The target is a group 1 truncated hemoglobin from Shimazuella.

Target sequence: MEDESIYDSFGGEKTIAAIVHEFHHLLVTDEKLAHYFQDVNLNHLRIGQMTLLIIYLFGGPNRYHGKNMREIHKGLYISSEAYERAVTHFKKAMKKYNTPIRLMAKVEALLRGVKPHIVMK

Starting nanobody, numbered sequentially like the target: QVQLVESGGGLVQPGGSLRLSCVASGFTFRDSIDNWFRQAPGKEREFVAGVISGIGSTYYADSVKGRFTVSRDDAKNTVYLQMNSLKPEDTGVYYCKRLELKRFRELWGQGTQVTVSS

A model of the two together, with the target as the first chain:
């Protein structure tokens, strides 16, 4: 059950990138989260950086060269509630791409490990 | 089976320092999320500090920020928690947890007691 990375379980980066693109769409259209993404000129860069970060966190190649998790989220004051709302959107994105339930559970466990690095409080 | 083992706890006076170590007992992947938690008697376990390798991410709970430092020594397969300016409210059992990214495996330590008391 734990002898394969999340990245390998998705078969590499193509499906992950599609999920992240949908995730970003759900985030920017959510009334309670959209204010974090007001500069739409950064959307393409954001999606690209988020994809690289998620690929690494899923156990894939580390091509991420951006700021650390705390620096990325500095000044945003992301609450636990906002984070859990974002997790729900990530689950919706994975479900859109027919992600198996076992793999979704692994991603949720990963996101719980990441949560303290993002939530201010 | 790989185990995490915490050490370095003990009794210390307020204002003192301790350094906790979390050592993996066998092979573990370096690409990992390593978090420290603590639990005081009668309270829920809470996050203290953590690091995500490979992307340079460290984070601290507000209650310990500026006083505690998390670091890694990959050659020794060890994660450290340096605790300075200790307060009685830092008392509790401290646990380390590792989530390996390359094989997706969660590892926990058994905990080490830290007591801050005059």
């Amino acid at each position: 059950m734990e002898d394969e990375s999340i990245y390998d379980s998705f078969g590499g980066e193509k499906t992950i990138a599609a999920i992240v693109h949908e995730f970003h769409h759900l985030l920017v259209t959510d009334e309670k989260l959209a204010h974090y993404f007001q500069d739409v000129n950064l959307n393409h860069l954001r999606i690209g950086q988020m994809t690289l970060l998620i690929i690494y966190l899923f156990g894939g190649p580390n091509r991420y060269h951006g700021k650390n998790m705390r620096e990325i989220h500095k000044g945003l004051y992301i609450s636990s509630e906002a984070y859990e709302r974002a997790v729900t959107h990530f689950k919706k994105a994975m479900k859109k791409y027919n992600t198996p339930i076992r793999l979704m559970a692994k991603v949720e466990a990963l996101l719980r490990g990441v949560k303290p690095h993002i939530v201010m409080k | 089976q790989v185990q995490l083992v915490e050490s370095g706890g003990g009794l210390v006076q307020p204002g003192g320092s301790l350094r906790l170590s979390c050592v993996a007992s066998g092979f573990t992947f370096r690409d990992s999320i390593d978090n420290w938690f603590r639990q005081a008697p009668g309270k829920e376990r809470e996050f203290v500090a953590g690091v995500i390798s490979g992307i340079g991410s460290t984070y601290y709970a507000d209650s310990v920020k500026g006083r505690f430092t998390v670091s890694r020594d990959d050659a020794k397969n060890t994660v450290y928690l340096q605790m300075n300016s200790l307060k009685p409210e830092d008392t509790g059992v401290y646990y380390c947890k590792r989530l390996e990214l390359k094989r997706f495996r969660e590892l926990w330590g058994q905990g080490t007691q830290v007591t801050v008391s005059s």

All structures and binding effects here are computed predictions, not measurements.

## Step 1: L99I

The binder's L99, in CDR3, rests against helical target residue L110. Changing it to isoleucine is predicted to strengthen binding greatly, and the mutation enters the parent sequence. I99 touches the same leucine, so the contacts do not explain the gain; its β-branched shape may simply fit better.

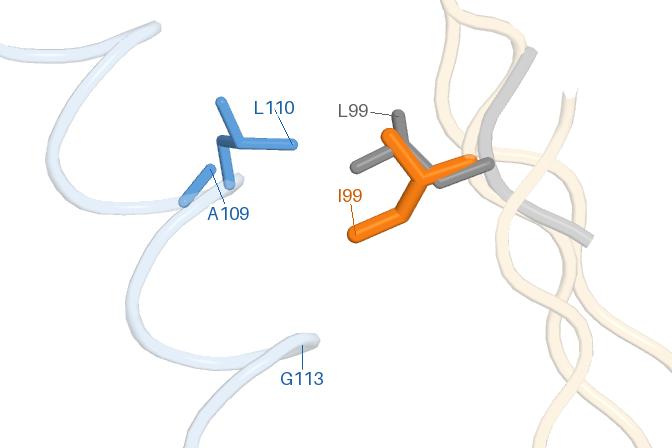
L99I beside target A109, L110 and G113, with the old side chain gray, the new one orange and target residues blue. Here and below, any dashes link polar atoms that lie close in one sampled model; some don't hold up in repeat predictions, and the text doesn't count them.

## Step 2: G54F and R103V

In the binder, G54 of CDR2 hydrogen-bonds through its backbone to target N62, and R103 of CDR3 forms a salt bridge with target D3. The double mutant is predicted to bind much more weakly and is dropped. It has no reliable modelled pose. Crowding at 54 or loss of the charge pair could be responsible.

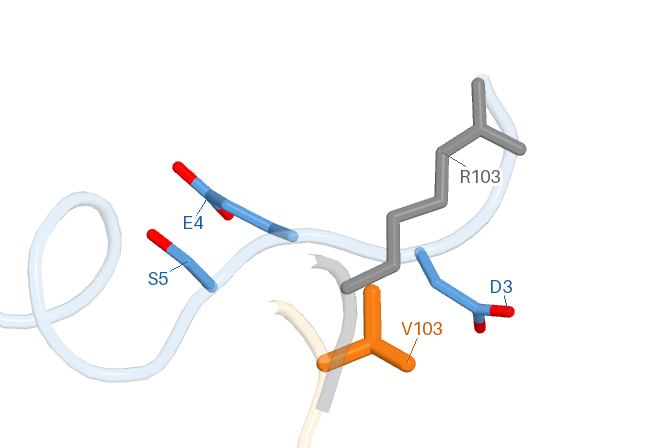
R103V near target D3, E4 and S5.

## Step 3: F104S

The binder's F104, in CDR3, lies against target I6 and K106. Serine is expected to hurt badly, so phenylalanine stays. S104 reaches only I6, while binder K102 trades a hydrogen bond to the target's G60 backbone for one to S5. A small polar group probably cannot replace the ring's nonpolar surface.

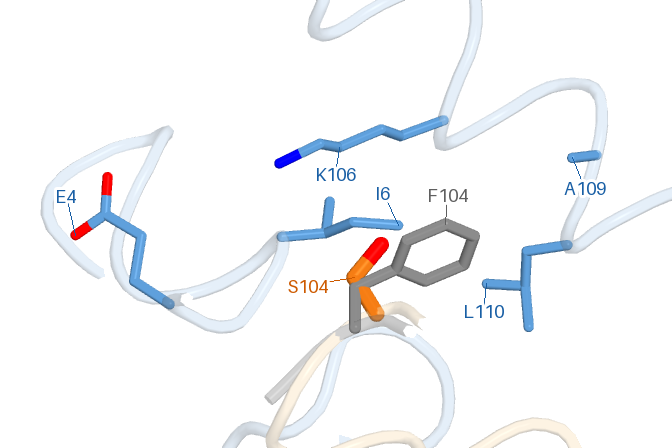
F104S with target E4, I6, K106, A109 and L110.

## Step 4: G56D and T58I

Both binder positions are in CDR2: G56 grazes target N68, and T58 has no consistent partner. Together the mutations are predicted to strengthen binding, and both join the parent sequence. D56 still only brushes N68, I58 brushes target R70, and binder S57 gains a hydrogen bond to target H117. The loop may sit better, though neither mutation can be credited alone.

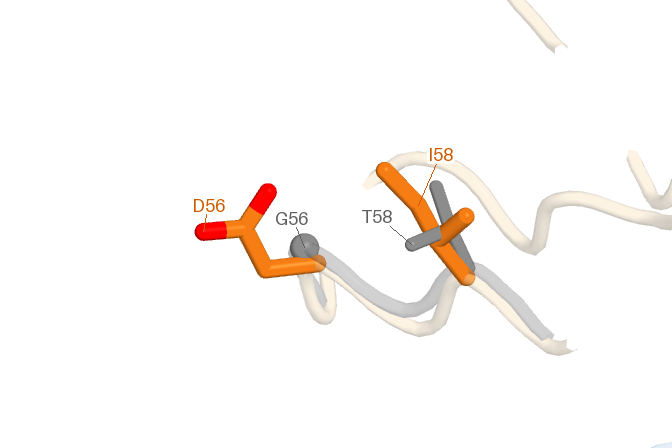
G56D and T58I, with no target residue close enough to draw.

## Step 5: Y59F

The binder's Y59, in CDR2, lies against target R70, P116 and H117. Phenylalanine leaves predicted binding about the same and is not adopted. F59 keeps P116 and H117 but loses R70, suggesting that the hydroxyl and the R70 contact matter little.

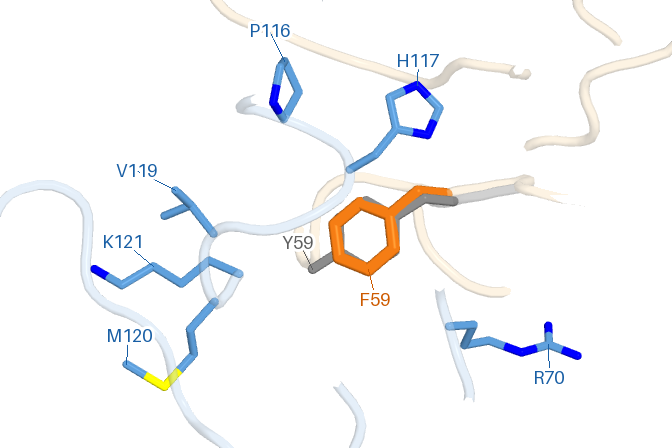
Y59F with target R70, P116, H117 and V119 to K121.

## Step 6: D31T and I52N

Binder D31, in CDR1, touches and hydrogen-bonds to target Y56, while binder I52, in CDR2, leans on target H117. The pair is predicted to weaken binding sharply and is discarded. No dependable pose emerges. Losing the carboxylate, making a nonpolar contact polar, or both could account for this.

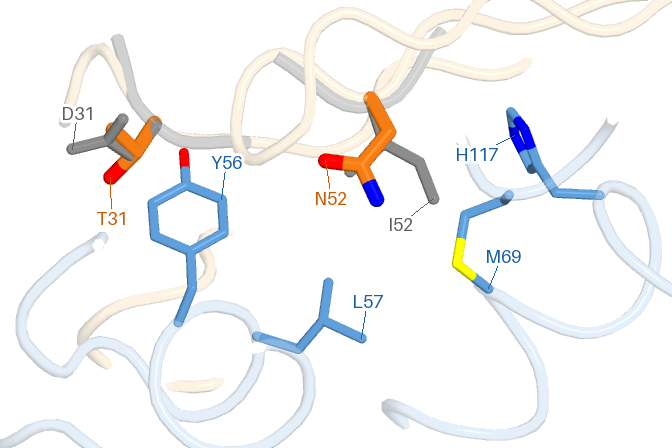
D31T and I52N laid onto the parent's pose, near target Y56, L57, M69 and H117.

## Step 7: G50D and S53K

In the binder's CDR2, G50 skims target H117 and the S53 backbone hydrogen-bonds to target Y56. This variant is predicted to bind far more weakly, so the parent sequence stands. Its placement is uncertain. Both mutations add size and charge where there may be little room, and their effects cannot be separated.

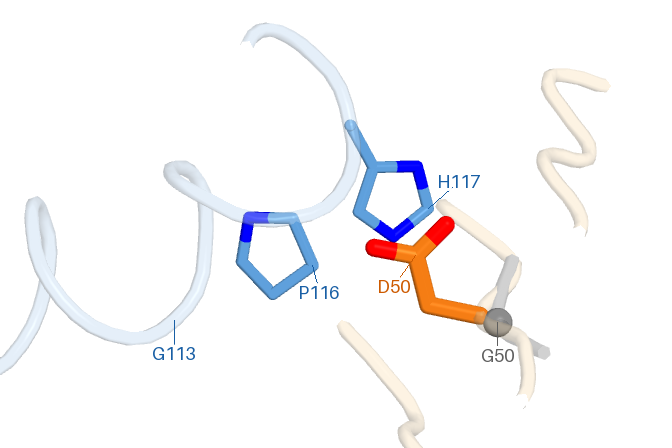
G50D laid onto the parent's pose, near target G113, P116 and H117.

## Step 8: I55F and L101Y

Binder I55, in CDR2, nestles among target L53, Y56, Y64 and M69, and binder L101, in CDR3, meets target Y56 and L57. The two aromatic replacements are expected to hurt greatly and are not kept. F55 exchanges Y64 for L57, and Y101 exchanges Y56 for L110. Binder D31 no longer packs against Y56, and the backbone hydrogen bonds from binder S53 and G54 vanish. One or both rings probably disturb a snug fit.

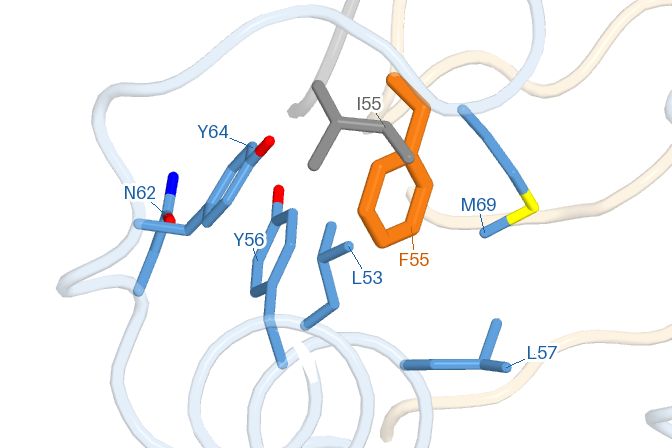
I55F among target L53, Y56, L57, N62, Y64 and M69.

## Step 9: I33E

The binder's I33, in CDR1, sits against helical target residue G113. Glutamate is predicted to weaken binding severely and is rejected. The model cannot place this variant with confidence. Glycine leaves the helix surface open for close nonpolar packing, where burying a charge is likely costly.

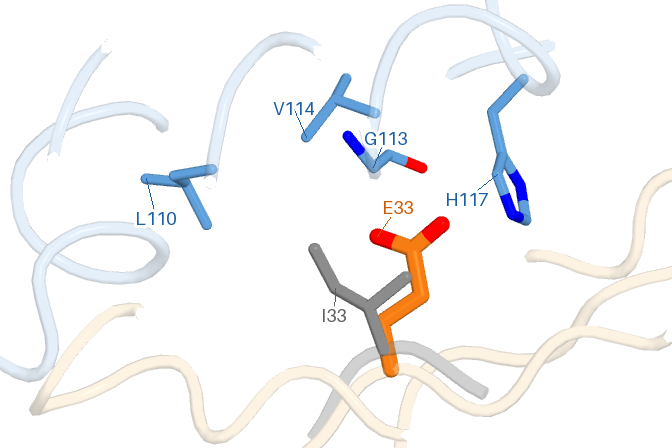
I33E laid onto the parent's pose, near target L110, G113, V114 and H117.

## Step 10: G50P

Binder G50 makes only glancing contact with target H117. The proline variant is predicted to bind much more weakly, so glycine remains. No reliable pose is found. As with the variant carrying D50, this suggests a need for glycine's small size or backbone freedom.

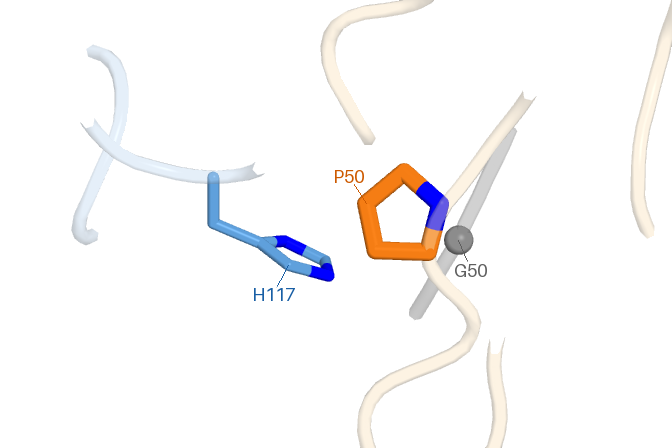
G50P laid onto the parent's pose, beside target H117.

## Step 11: Y59W

Binder Y59 again starts against target R70, P116 and H117. Tryptophan is expected to make little difference, and the parent sequence is unchanged. W59 keeps those partners, adds target M120 and hydrogen-bonds to the P116 backbone. Extra contact here evidently need not improve the prediction.

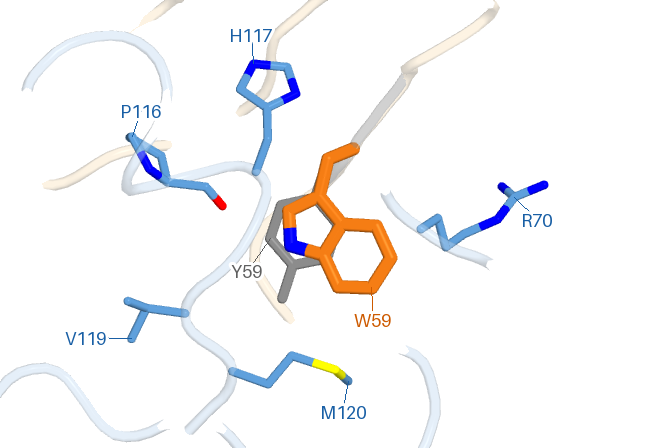
Y59W with target R70, P116, H117, V119 and M120.

## Step 12: S57Y

The binder's S57, in CDR2, touches target M69 and hydrogen-bonds to target H117. Tyrosine is predicted to weaken binding and is set aside. Y57 lies against target N68 and R70 instead, binder I55 loses M69, and the salt bridge from binder R103 to target D3 disappears. The ring seems too large for serine's niche.

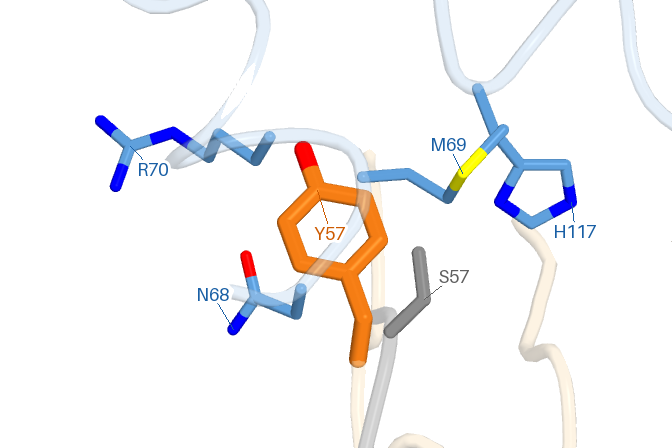
S57Y with target N68, M69, R70 and H117.

## Step 13: G54W

Binder G54 offers a backbone hydrogen bond to target N62. Tryptophan is expected to hurt considerably and is not carried forward. W54 hydrogen-bonds to target Y56 and packs against Y56, L57 and L110, but the N62 bond goes, as do the links from binder D31 and S53 to Y56. Bulk here appears to force a different fit, which may also apply to G54F.

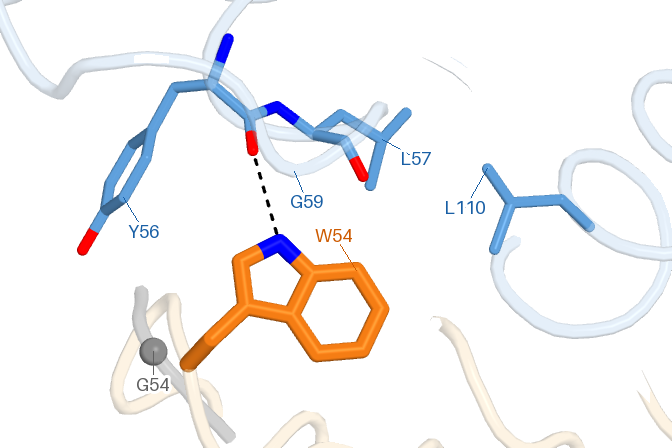
G54W with the old binder laid onto the new pose, near target Y56, L57, G59 and L110.

## Step 14: I99W

Binder I99 rests on target L110. With tryptophan, the nanobody is predicted to bind far more weakly, so isoleucine stays. W99 also reaches target A109, and binder Y59 gains a hydrogen bond to the target's V119 backbone, but binder I33 and N35 both lose target G113. The large ring probably props the binder away from that helix.

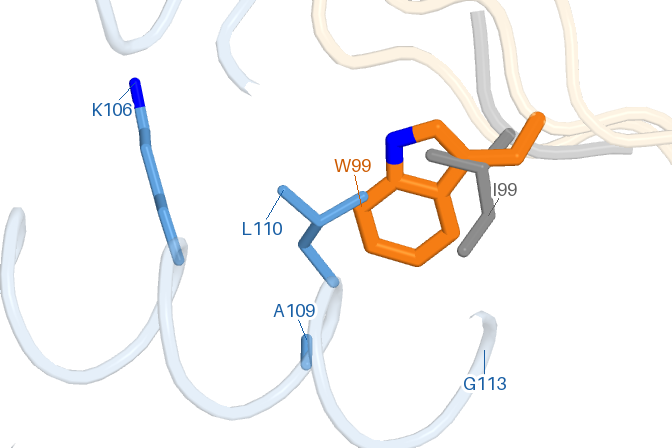
I99W with target K106, A109, L110 and G113.

## Step 15: V51Y

The binder's V51, in CDR2, only grazes target H117. Tyrosine has essentially no predicted effect and is not adopted. Y51 makes the same marginal contact, so this side chain probably points away from the interface.

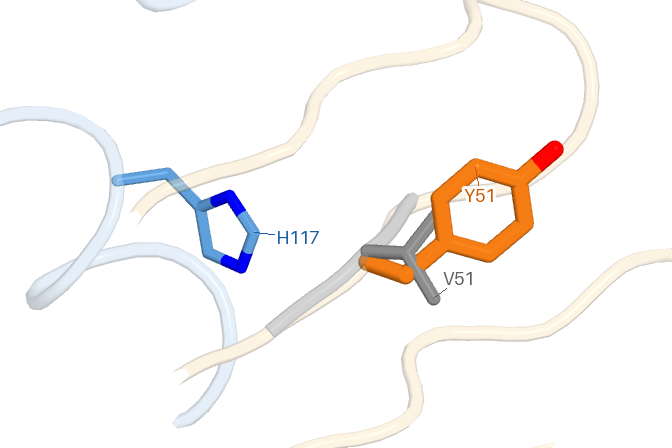
V51Y near target H117.

## Step 16: I99L

This mutation returns binder I99, which contacts target L110, to the starting leucine. It is predicted to weaken binding, and I99 is retained. L99 still touches L110, but binder F104 no longer does. In line with step 1, isoleucine's shape seems to suit the packing here better.

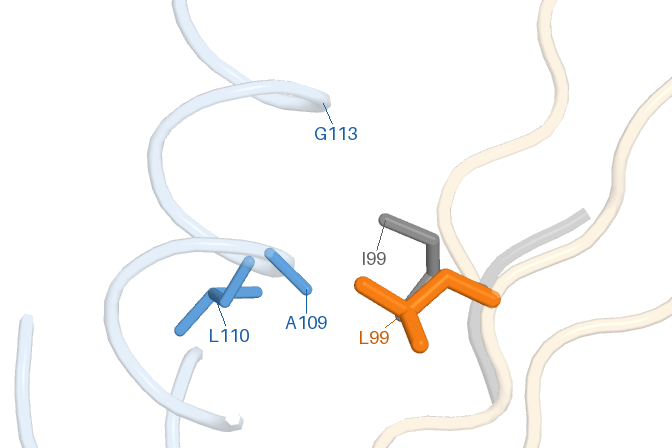
I99L beside target A109, L110 and G113.

## Step 17: Y59Q

Binder Y59 spans target R70, P116 and H117. The glutamine variant is predicted to bind more tightly and becomes the parent sequence. Q59 touches only H117, so the contacts do not explain the gain. Since the aromatic residues all behave alike, a slimmer, flexible polar side chain may be easier to accommodate.

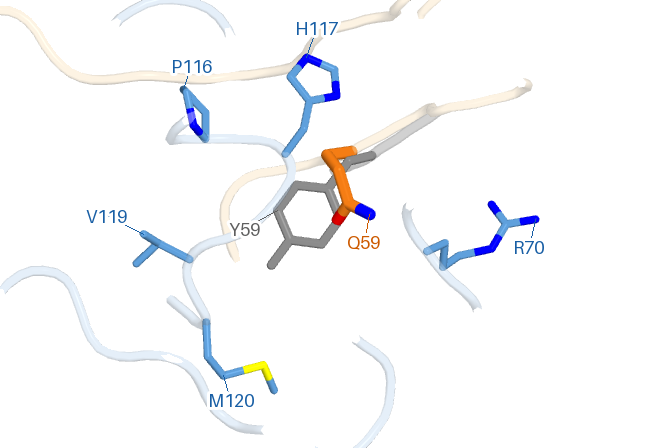
Y59Q with target R70, P116, H117, V119 and M120.

## The final design

The best design carries L99I, G56D, T58I and Y59Q and is predicted to bind much more tightly than the starting nanobody.

Final sequence: QVQLVESGGGLVQPGGSLRLSCVASGFTFRDSIDNWFRQAPGKEREFVAGVISGIDSIQYADSVKGRFTVSRDDAKNTVYLQMNSLKPEDTGVYYCKRIELKRFRELWGQGTQVTVSS

Its interface is modelled with confidence, and binder D56 now touches and hydrogen-bonds to target N68.

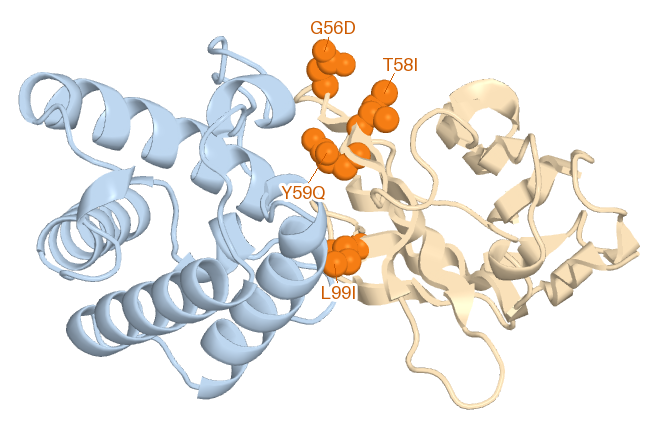
The final complex, with the target pale blue, the binder pale orange and side chains that differ from the start as orange spheres.

## What this target wants

Along the target helix bearing K106, L110 and G113, the predictions favor well-fitted nonpolar side chains: binder I33, I99 and F104. Isoleucine is preferred to leucine at 99, and tryptophan there, glutamate at 33 and serine at 104 are best avoided.

Around target Y56, L57 and M69, they favor the aliphatic binder residues I55 and L101, with hydrogen bonds from binder D31 and the S53 backbone, although these were changed only in pairs. Binder N35 and a small polar S57 supply hydrogen bonds to target H117.

In the binder's CDR2, the predictions favor glycine at 50 and 54, D56 together with I58, and glutamine over an aromatic ring at 59, while 51 tolerates tyrosine. Large rings at 54, 57 or 99 find new partners but displace existing ones, and are predicted to weaken binding.